User: I have a nanobody, numbered sequentially along the chain, and a target, an HNH nuclease domain-containing protein from Bacillota.
Target sequence: MPRKSKNKFNIHGDIISIMREGWEQMAFATYREDYYEELSTHTWTLSNGYPTNATLGGGLHRYMMAKWYGDDVLRDLTEKGYVVDHMNNDHMDCRISNLEFLKHNRNVAKRTVFG
Starting nanobody: QVQLVESGGGLVQAGGSLRLSCAASGRTDVNFNMGWFRQAQGKEREFVATIRGSDGDTYYTNSVKGRFTISRDDATNTVYLQMNSLKPEDTAIYYCAAVYSAIRYDEDDEDDYLYWGQGTQVTVSS

Structure prediction before any mutation:
Amino acid sequence: MPRKSKNKFNIHGDIISIMREGWEQMAFATYREDYYEELSTHTWTLSNGYPTNATLGGGLHRYMMAKWYGDDVLRDLTEKGYVVDHMNNDHMDCRISNLEFLKHNRNVAKRTVFG
Amino acid sequence: QVQLVESGGGLVQAGGSLRLSCAASGRTDVNFNMGWFRQAQGKEREFVATIRGSDGDTYYTNSVKGRFTISRDDATNTVYLQMNSLKPEDTAIYYCAAVYSAIRYDEDDEDDYLYWGQGTQVTVSS
């Protein structure tokens, strides 16, 4: 039997929009047929502002990069000190076009700049 | 799953030219930053040139600027290194290297490249 998610999912072109009651904004991911059923049958919650599912390995941004580049690539880059970064700094926007791998020291410096 | 195959190395006299090729295979659904490193006998591997997959922007080590040109055939994921005005100090094993364009890399840091060819020997005689 298919699992039911507490999120609402819509596909518009290659964009998946993800909503849940109580969220102030949608999350976004990139559509691809091979993982959409898995993604859309799990519940994504907010953890420190990140869409997250523990069964699928944590953050939606990391899930997307694992699906797009491979679990082995994500693991290898994580061991080398890379993080998955949101280029527009919107943690809800996990479309693949908005994600990059960035070495942690560079990402930390970016995050610690005070205005 | 990504394989890099270099070709075009050989023996050439100083002042001559060679063109190296490197074909990436295994993933046609992603874009790569691709570059060349070289290692002379008894020395550490050093950066030569790179081309960014997203925009084609290029970067060269200073000793090859104006003599070497990196270019790419986007349709075949093949990168080329045109080496003109070759000098004996250009003698080295030349390695092709690649990394997904989604990885924010320092162009001259070999640790930021994921995939490596086996190398092709370039020998420049005086």
């Amino acid at each position: 039997m298919p699992r039911k998610s507490k999120n609402k999912f819509n596909i518009h072109g290659d964009i998946i929009s993800i909503m849940r009651e109580g969220w102030e904004q949608m999350a976004f991911a990139t559509y691809r047929e091979d993982y959409y059923e898995e993604l859309s049958t799990h519940t994504w919650t907010l953890s420190n502002g990140y869409p997250t599912n523990a069964t699928l390995g944590g953050g939606l941004h990391r899930y997307m990069m694992a699906k797009w580049y491979g679990d082995d690539v994500l693991r290898d880059l994580t061991e080398k000190g890379y993080v998955v970064d949101h280029m527009n700094n919107d943690h809800m926007d996990c479309r693949i076009s908005n994600l990059e791998f960035l070495k942690h020291n560079r990402n930390v410096a970016k995050r610690t700049v005070f205005g | 799953q990504v394989q890099l195959v270099e070709s075009g190395g050989g023996l050439v006299q100083a002042g001559g030219s060679l063109r190296l090729s490197c074909a990436a295979s295994g993933r046609t659904d992603v874009n790569f930053n691709m570059g060349w490193f070289r290692q002379a006998q008894g020395k550490e591997r050093e950066f030569v040139a790179t081309i960014r997959g997203s925009d084609g922007d290029t970067y060269y080590t200073n000793s090859v600027k104006g003599r070497f040109t990196i270019s790419r055939d986007d349709a075949t994921n093949t990168v080329y290194l045109q080496m003109n005005s070759l000098k004996p100090e250009d003698t080295a094993i030349y390695y092709c290297a690649a990394v997904y364009s989604a990885i924010r890399y320092d162009e001259d840091d070999e640790d930021d490249y994921l995939y490596w060819g086996q190398g092709t020997q370039v020998t420049v005689s005086s």
How does it sit on the target?

Model: In the model, mostly through CDR3. The binder's Ile103 rests against the target's Leu77, Tyr82 and Phe101. Its Arg104 lies along target Glu100 and Leu102, with a salt bridge to Glu100, while the backbones of Ala102 and Arg104 pair with that of target Phe101. Binder Tyr100 covers target Tyr69 and Val73. Two acids, Asp106 and Asp112, face target Arg106, and Asp112 also reaches Lys103. From CDR1, Arg27 and Val30 meet the helix at Trp68 and Tyr69.

All of this is computed: a model predicts the structures, and its own rating of the interface, not an assay, settles each outcome. Whether any of these designs really binds is unknown. I call the best design so far the parent.

User: If I introduce p.Arg27Lys, is binding predicted to go down?

Model: Arg27 hydrogen-bonds through its side chain to the backbone of target Trp68. Yes, binding is predicted to drop, so the parent stays. Lys27 bonds to the backbone of target Tyr69 instead and forms a salt bridge with Asp72, but the whole pose shifts. Asp109 gains a salt bridge with target Arg106, while Asp112 loses its own with Lys103. The positive charge is kept at 27, so the cost may lie in that lost charge pair.

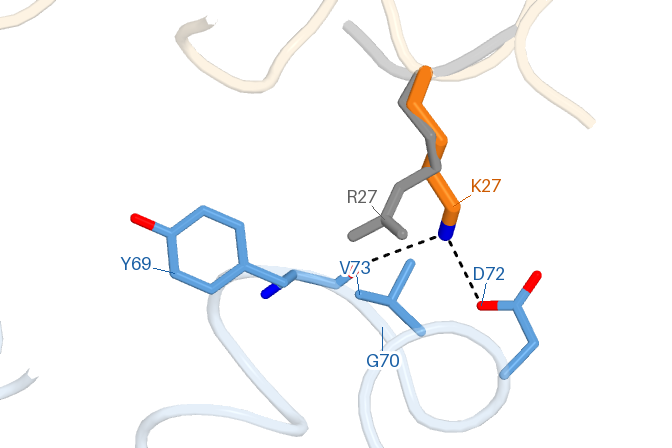
Close-up of p.Arg27Lys, old side chain gray, new one orange and target residues blue, including Tyr69 and Asp72, with the old binder laid onto the new pose. Only one of the repeated predictions is pictured each time, with dashes for its possible hydrogen bonds; the text follows the consensus of the predictions, so the two can differ.

User: Is the target predicted to be bound less tightly after p.Tyr100Phe + p.Ile103Tyr?

Model: Tyr100 covers target Tyr69 and Val73; Ile103 sits among Leu77, Tyr82 and Phe101. Yes, far less tightly by prediction, and the parent stays. The model finds no pose it trusts, so there are no new contacts to read. A bulkier, more polar side chain at 103 may suit that greasy patch poorly, but this double mutant can't separate the two edits.

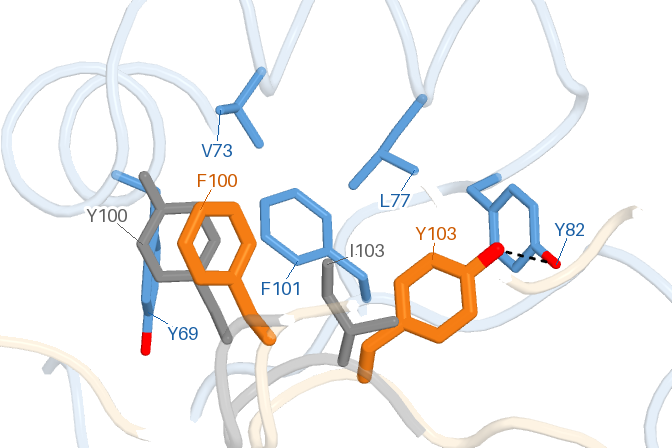
Close-up of p.Tyr100Phe + p.Ile103Tyr near target Tyr69, Val73, Leu77, Tyr82 and Phe101.

User: How does p.Arg104Val compare with the parent?

Model: Arg104 has the salt bridge with target Glu100, packing on Glu100 and Leu102, and backbone hydrogen bonds to Phe101 and Arg106. The mutant probably outperforms the parent, and becomes the new one. Val104 gives up the salt bridge and the bond to Arg106, but keeps the packing and the pairing with Phe101. Asp111 also gains a backbone hydrogen bond to target Lys80. Since target Lys103 and Arg106 are close by, shedding a positive charge may help.

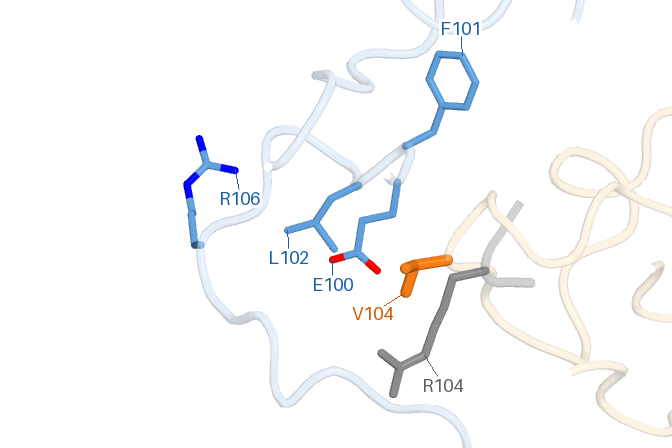
Close-up of p.Arg104Val beside target Glu100, Phe101, Leu102 and Arg106.

User: In which direction does p.Tyr59Phe + p.Asp109Asn shift predicted affinity?

Model: Tyr59, in CDR2, has no steady contact with the target, and Asp109 only grazes target Lys103. Neither direction: affinity is likely about unchanged, and the parent stays. Phe59 still has no steady contact, and Asn109 loses even the faint one. Side chains that do so little at the interface probably have little to lose.

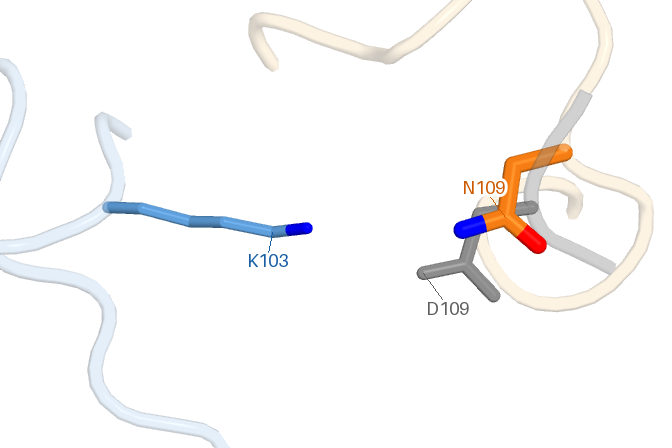
Close-up of p.Asp109Asn near target Lys103.

User: What happens to predicted affinity when p.Val30Tyr is introduced?

Model: Val30, in CDR1, makes only slight contact with target Trp68 and Tyr69. Affinity is predicted to rise, so this mutant becomes the parent. Tyr30 lies against both residues and its side chain hydrogen-bonds to the backbone of Trp68. Arg27 moves its own bond to the backbone of Tyr69, packs there, and is no longer close to the like-charged target Arg32. A larger aromatic side chain with a polar group probably uses this spot more fully than valine can.

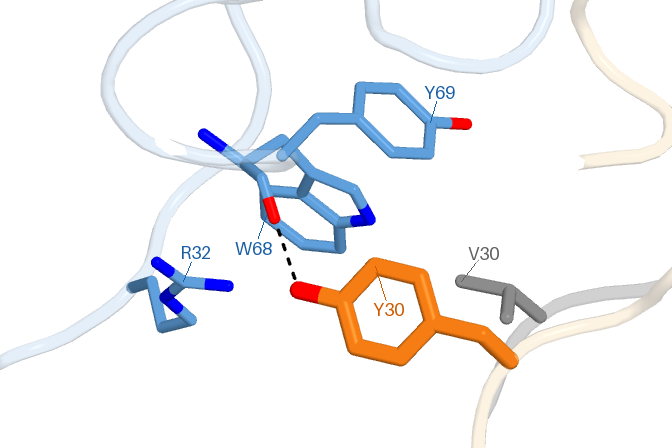
Close-up of p.Val30Tyr with target Arg32, Trp68 and Tyr69.

User: Is p.Ile103Leu + p.Val104Ile predicted to weaken or strengthen the grip?

Model: Ile103 fills the patch formed by target Leu77, Tyr82 and Phe101. Val104 packs on Glu100 and Leu102, with backbone hydrogen bonds to Phe101 and Arg106. The pair is predicted to weaken the grip severely, and the parent stays. Again no trustworthy pose emerges. All four side chains are greasy and similar in size, so the contacts don't explain the collapse, nor show which edit is to blame.

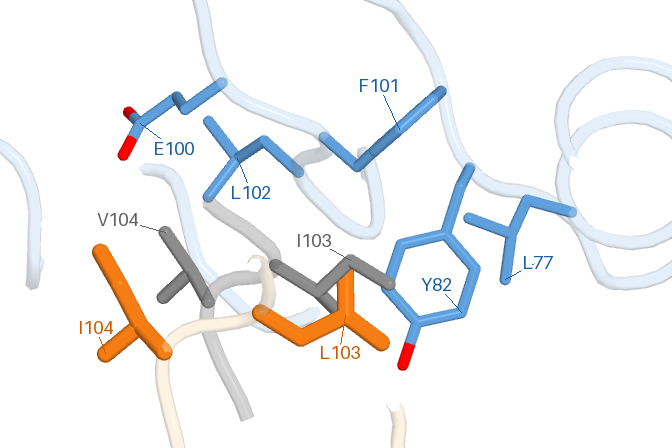
Close-up of p.Ile103Leu + p.Val104Ile around target Leu77, Tyr82, Glu100, Phe101 and Leu102.

User: And if I introduce p.Asp57Asn + p.Ile103Val, is binding predicted to go down?

Model: Asp57, in CDR2, has no steady contact with the target; Ile103 is still on Leu77, Tyr82 and Phe101. No, binding is predicted to go up, and this double mutant becomes the parent. Val103 keeps all three partners, Asn57 still makes no steady contact, and binder Leu114 now packs on target Leu77. The slightly smaller side chain at 103 may make room for that, though the edits were not tested apart.

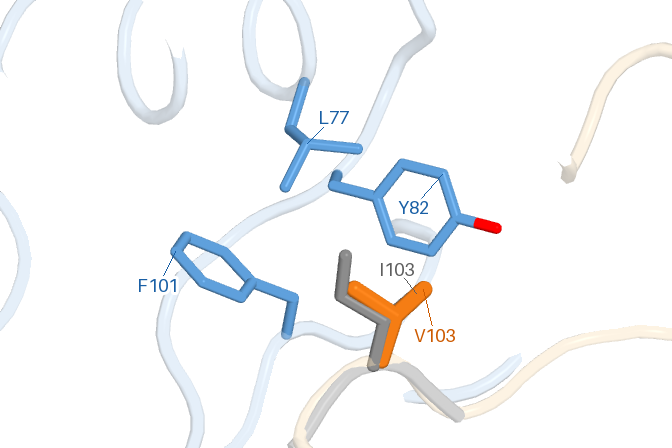
Close-up of p.Ile103Val against target Leu77, Tyr82 and Phe101.

User: Is the target expected to be held less tightly after p.Asp112Leu?

Model: Asp112 forms salt bridges with target Lys103 and Arg106 and a hydrogen bond with Tyr82. Yes, far less tightly by prediction; the parent stays. The model has no reliable pose for the mutant. Leucine can't pair with two positive charges, which probably accounts for much of the loss.

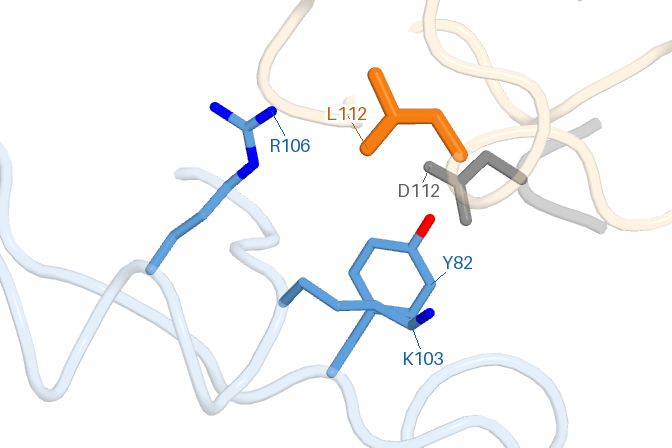
Close-up of p.Asp112Leu by target Tyr82, Lys103 and Arg106.

User: How does p.Tyr115Arg compare with the parent?

Model: Tyr115, late in CDR3, only brushes target Val73. The mutant probably underperforms the parent by a wide margin, so the parent stays. Arg115 brushes target Asp76 instead, the pose shifts, and Leu114 comes away from Leu77. Swapping an aromatic side chain for a charged one may disturb the loop's placement, since direct contact at 115 is slight in both designs.

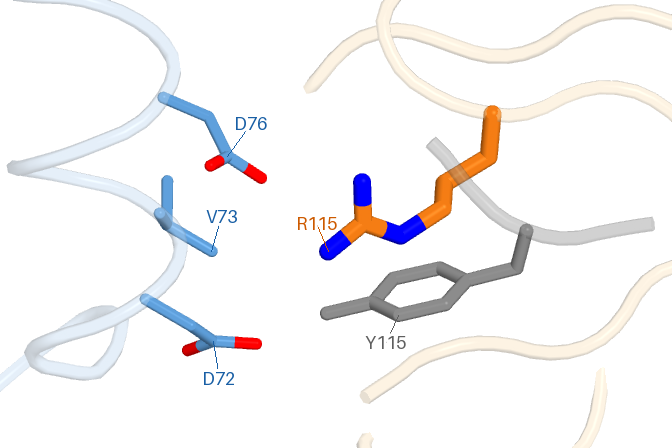
Close-up of p.Tyr115Arg near target Asp72, Val73 and Asp76.

User: Which way does p.Asp106Thr push predicted affinity?

Model: Asp106 forms a salt bridge with target Arg106. Neither way: affinity is likely about the same, and the parent stays. Thr106 replaces the salt bridge with a hydrogen bond to the same arginine. With Asp112 still there to meet that charge, a polar side chain may be enough here.

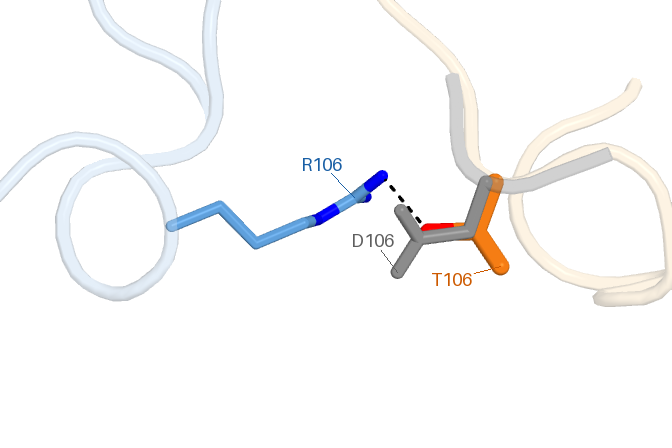
Close-up of p.Asp106Thr facing target Arg106.

User: What happens to predicted affinity with p.Tyr30Phe + p.Tyr100Pro?

Model: Tyr30 packs on target Trp68 and Tyr69 and bonds to the backbone of Trp68; Tyr100 covers Tyr69 and Val73. Affinity is predicted to fall, and the parent stays. Phe30 keeps only Tyr69, losing the hydrogen bond, and Pro100 no longer reaches Val73. Both sites lose contact, which fits the drop, but their shares can't be told apart.

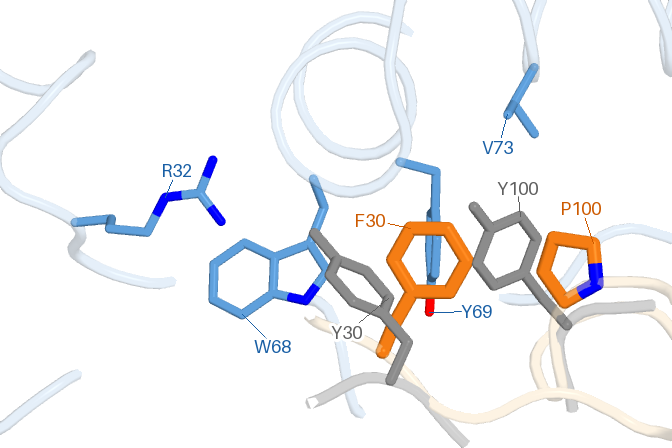
Close-up of p.Tyr30Phe + p.Tyr100Pro with target Arg32, Trp68, Tyr69 and Val73.

User: Is p.Tyr100Leu + p.Val103Tyr predicted to weaken or strengthen the grip?

Model: Tyr100 is on target Tyr69 and Val73, and Val103 on Leu77, Tyr82 and Phe101. The prediction is a much weaker grip, so the parent stays. No dependable pose comes back. Tyrosine may be too large and polar for the patch at 103, while leucine removes the aromatic ring at 100; either could contribute.

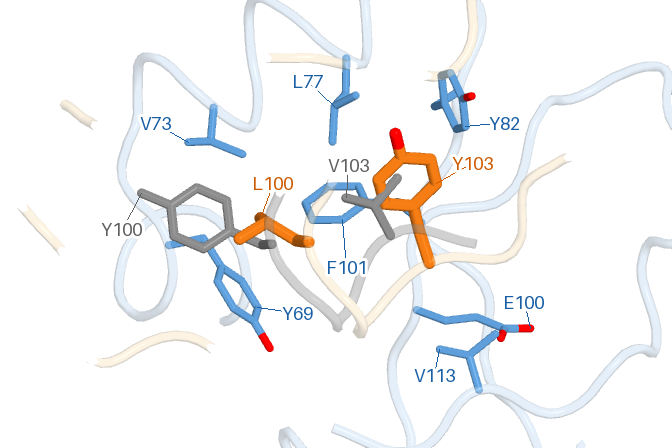
Close-up of p.Tyr100Leu + p.Val103Tyr among target Tyr69, Val73, Leu77, Tyr82 and Phe101.

User: If I introduce p.Leu114Phe, is binding predicted to go down?

Model: Leu114 packs on target Leu77. Yes, it is predicted to drop sharply, and the parent stays. Phe114 actually touches more, adding Lys80 and Tyr82 to Leu77. Yet Asp111 loses its backbone hydrogen bond to Lys80, and Asp112 its bond to Tyr82. The bulkier ring probably crowds out those neighbors.

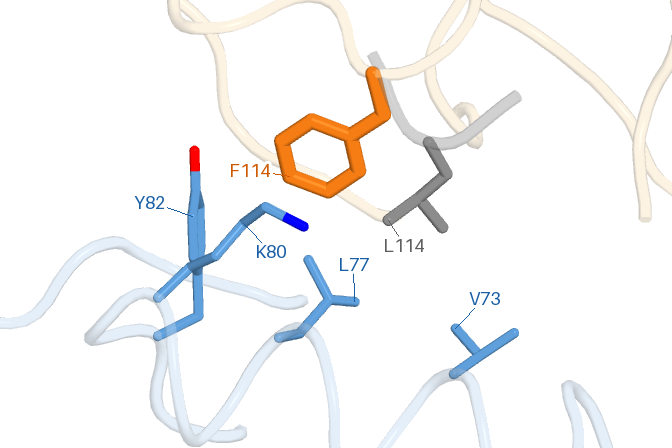
Close-up of p.Leu114Phe near target Val73, Leu77, Lys80 and Tyr82.

User: Does the model predict a looser hold on the target after p.Ala102Ser + p.Asp111Asn?

Model: Ala102 packs on target Tyr69 and pairs backbone to backbone with Phe101. Asp111 bonds to Lys80 through its backbone. No, about equally tight by prediction; the parent stays. Ser102 hydrogen-bonds to Tyr69 and keeps the pairing, and Asn111 keeps its bond. Serine is nearly as small as alanine, and a backbone bond doesn't depend on the acid at 111, which may be why little changes.

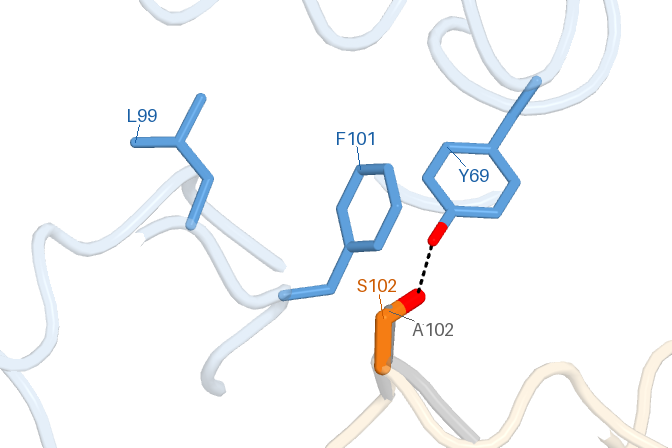
Close-up of p.Ala102Ser by target Tyr69, Leu99 and Phe101.

User: How does p.Tyr100Phe alone compare with the parent?

Model: Tyr100 packs on target Tyr69 and Val73. The mutant probably matches the parent, which stays. Phe100 packs on the same two residues, so the ring seems to matter more here than the hydroxyl. It also makes Tyr103 the likelier culprit in the earlier pairing with Phe100, though the parent was different then.

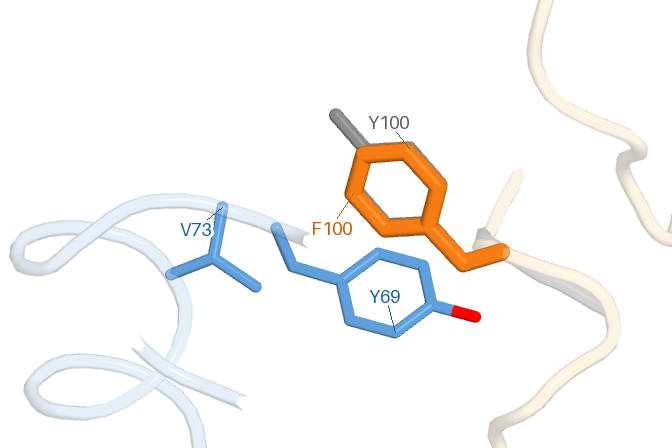
Close-up of p.Tyr100Phe over target Tyr69 and Val73.

User: In which direction does p.Ala102Lys shift predicted affinity?

Model: Ala102 packs on target Tyr69, with its backbone paired to Phe101. Downward: affinity likely drops a long way, and the parent stays. Lys102 keeps both contacts and adds side-chain hydrogen bonds to the backbone of target Ile96, Ser97 and Leu99. The contacts therefore don't explain the loss; a long, charged side chain may simply cost more here than those bonds return.

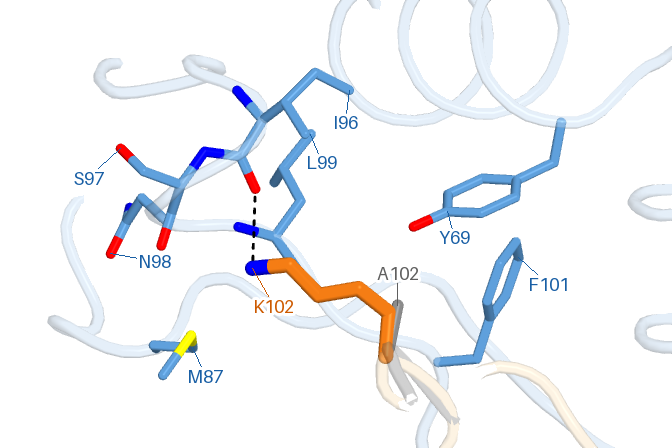
Close-up of p.Ala102Lys near target Tyr69, Ile96, Ser97, Leu99 and Phe101.

User: Which design stands as the best?

Model: The parent carrying p.Val30Tyr, p.Asp57Asn, p.Ile103Val and p.Arg104Val, predicted to be far better than the start.
Final nanobody: QVQLVESGGGLVQAGGSLRLSCAASGRTDYNFNMGWFRQAQGKEREFVATIRGSDGNTYYTNSVKGRFTISRDDATNTVYLQMNSLKPEDTAIYYCAAVYSAVVYDEDDEDDYLYWGQGTQVTVSS

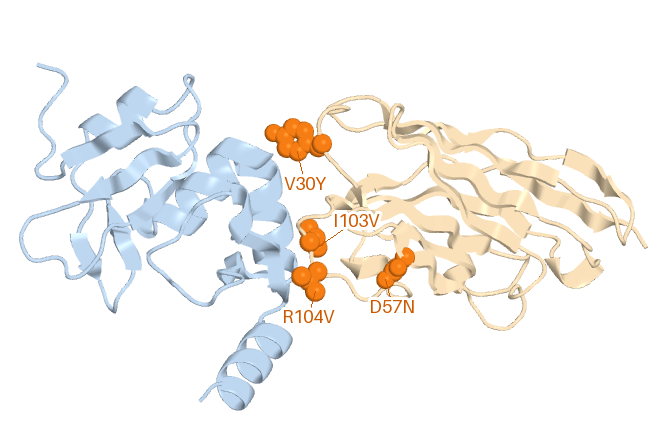
The whole final complex, target pale blue and binder pale orange, with the side chains that differ from the start as orange spheres.

User: So what does this target want from a binder?

Model: The predictions favor a greasy CDR3 center flanked by acids, with CDR1 holding the helix. At 103, valine suits the patch of Leu77, Tyr82 and Phe101; avoid tyrosine, which appears in two pairs predicted to do far worse, and treat leucine with suspicion. At 104, valine beats arginine, while isoleucine was tried only alongside Leu103. Keep 102 small: serine passes, lysine does not. Position 100 wants an aromatic ring, Tyr or Phe.

Keep Asp112 for target Lys103 and Arg106. Position 106 is more forgiving, accepting an acid or a threonine. Leucine fits at 114 where phenylalanine does not, and Tyr115 is best left alone despite its faint contact.

In CDR1, tyrosine at 30 is favored over valine, and its hydroxyl probably helps, though phenylalanine was tested only together with Pro100. Arginine is preferred to lysine at 27, a comparison made before Tyr30 was present. Above all, a new contact is no guarantee: Phe114 and Lys102 both gain some and are still predicted to bind far worse.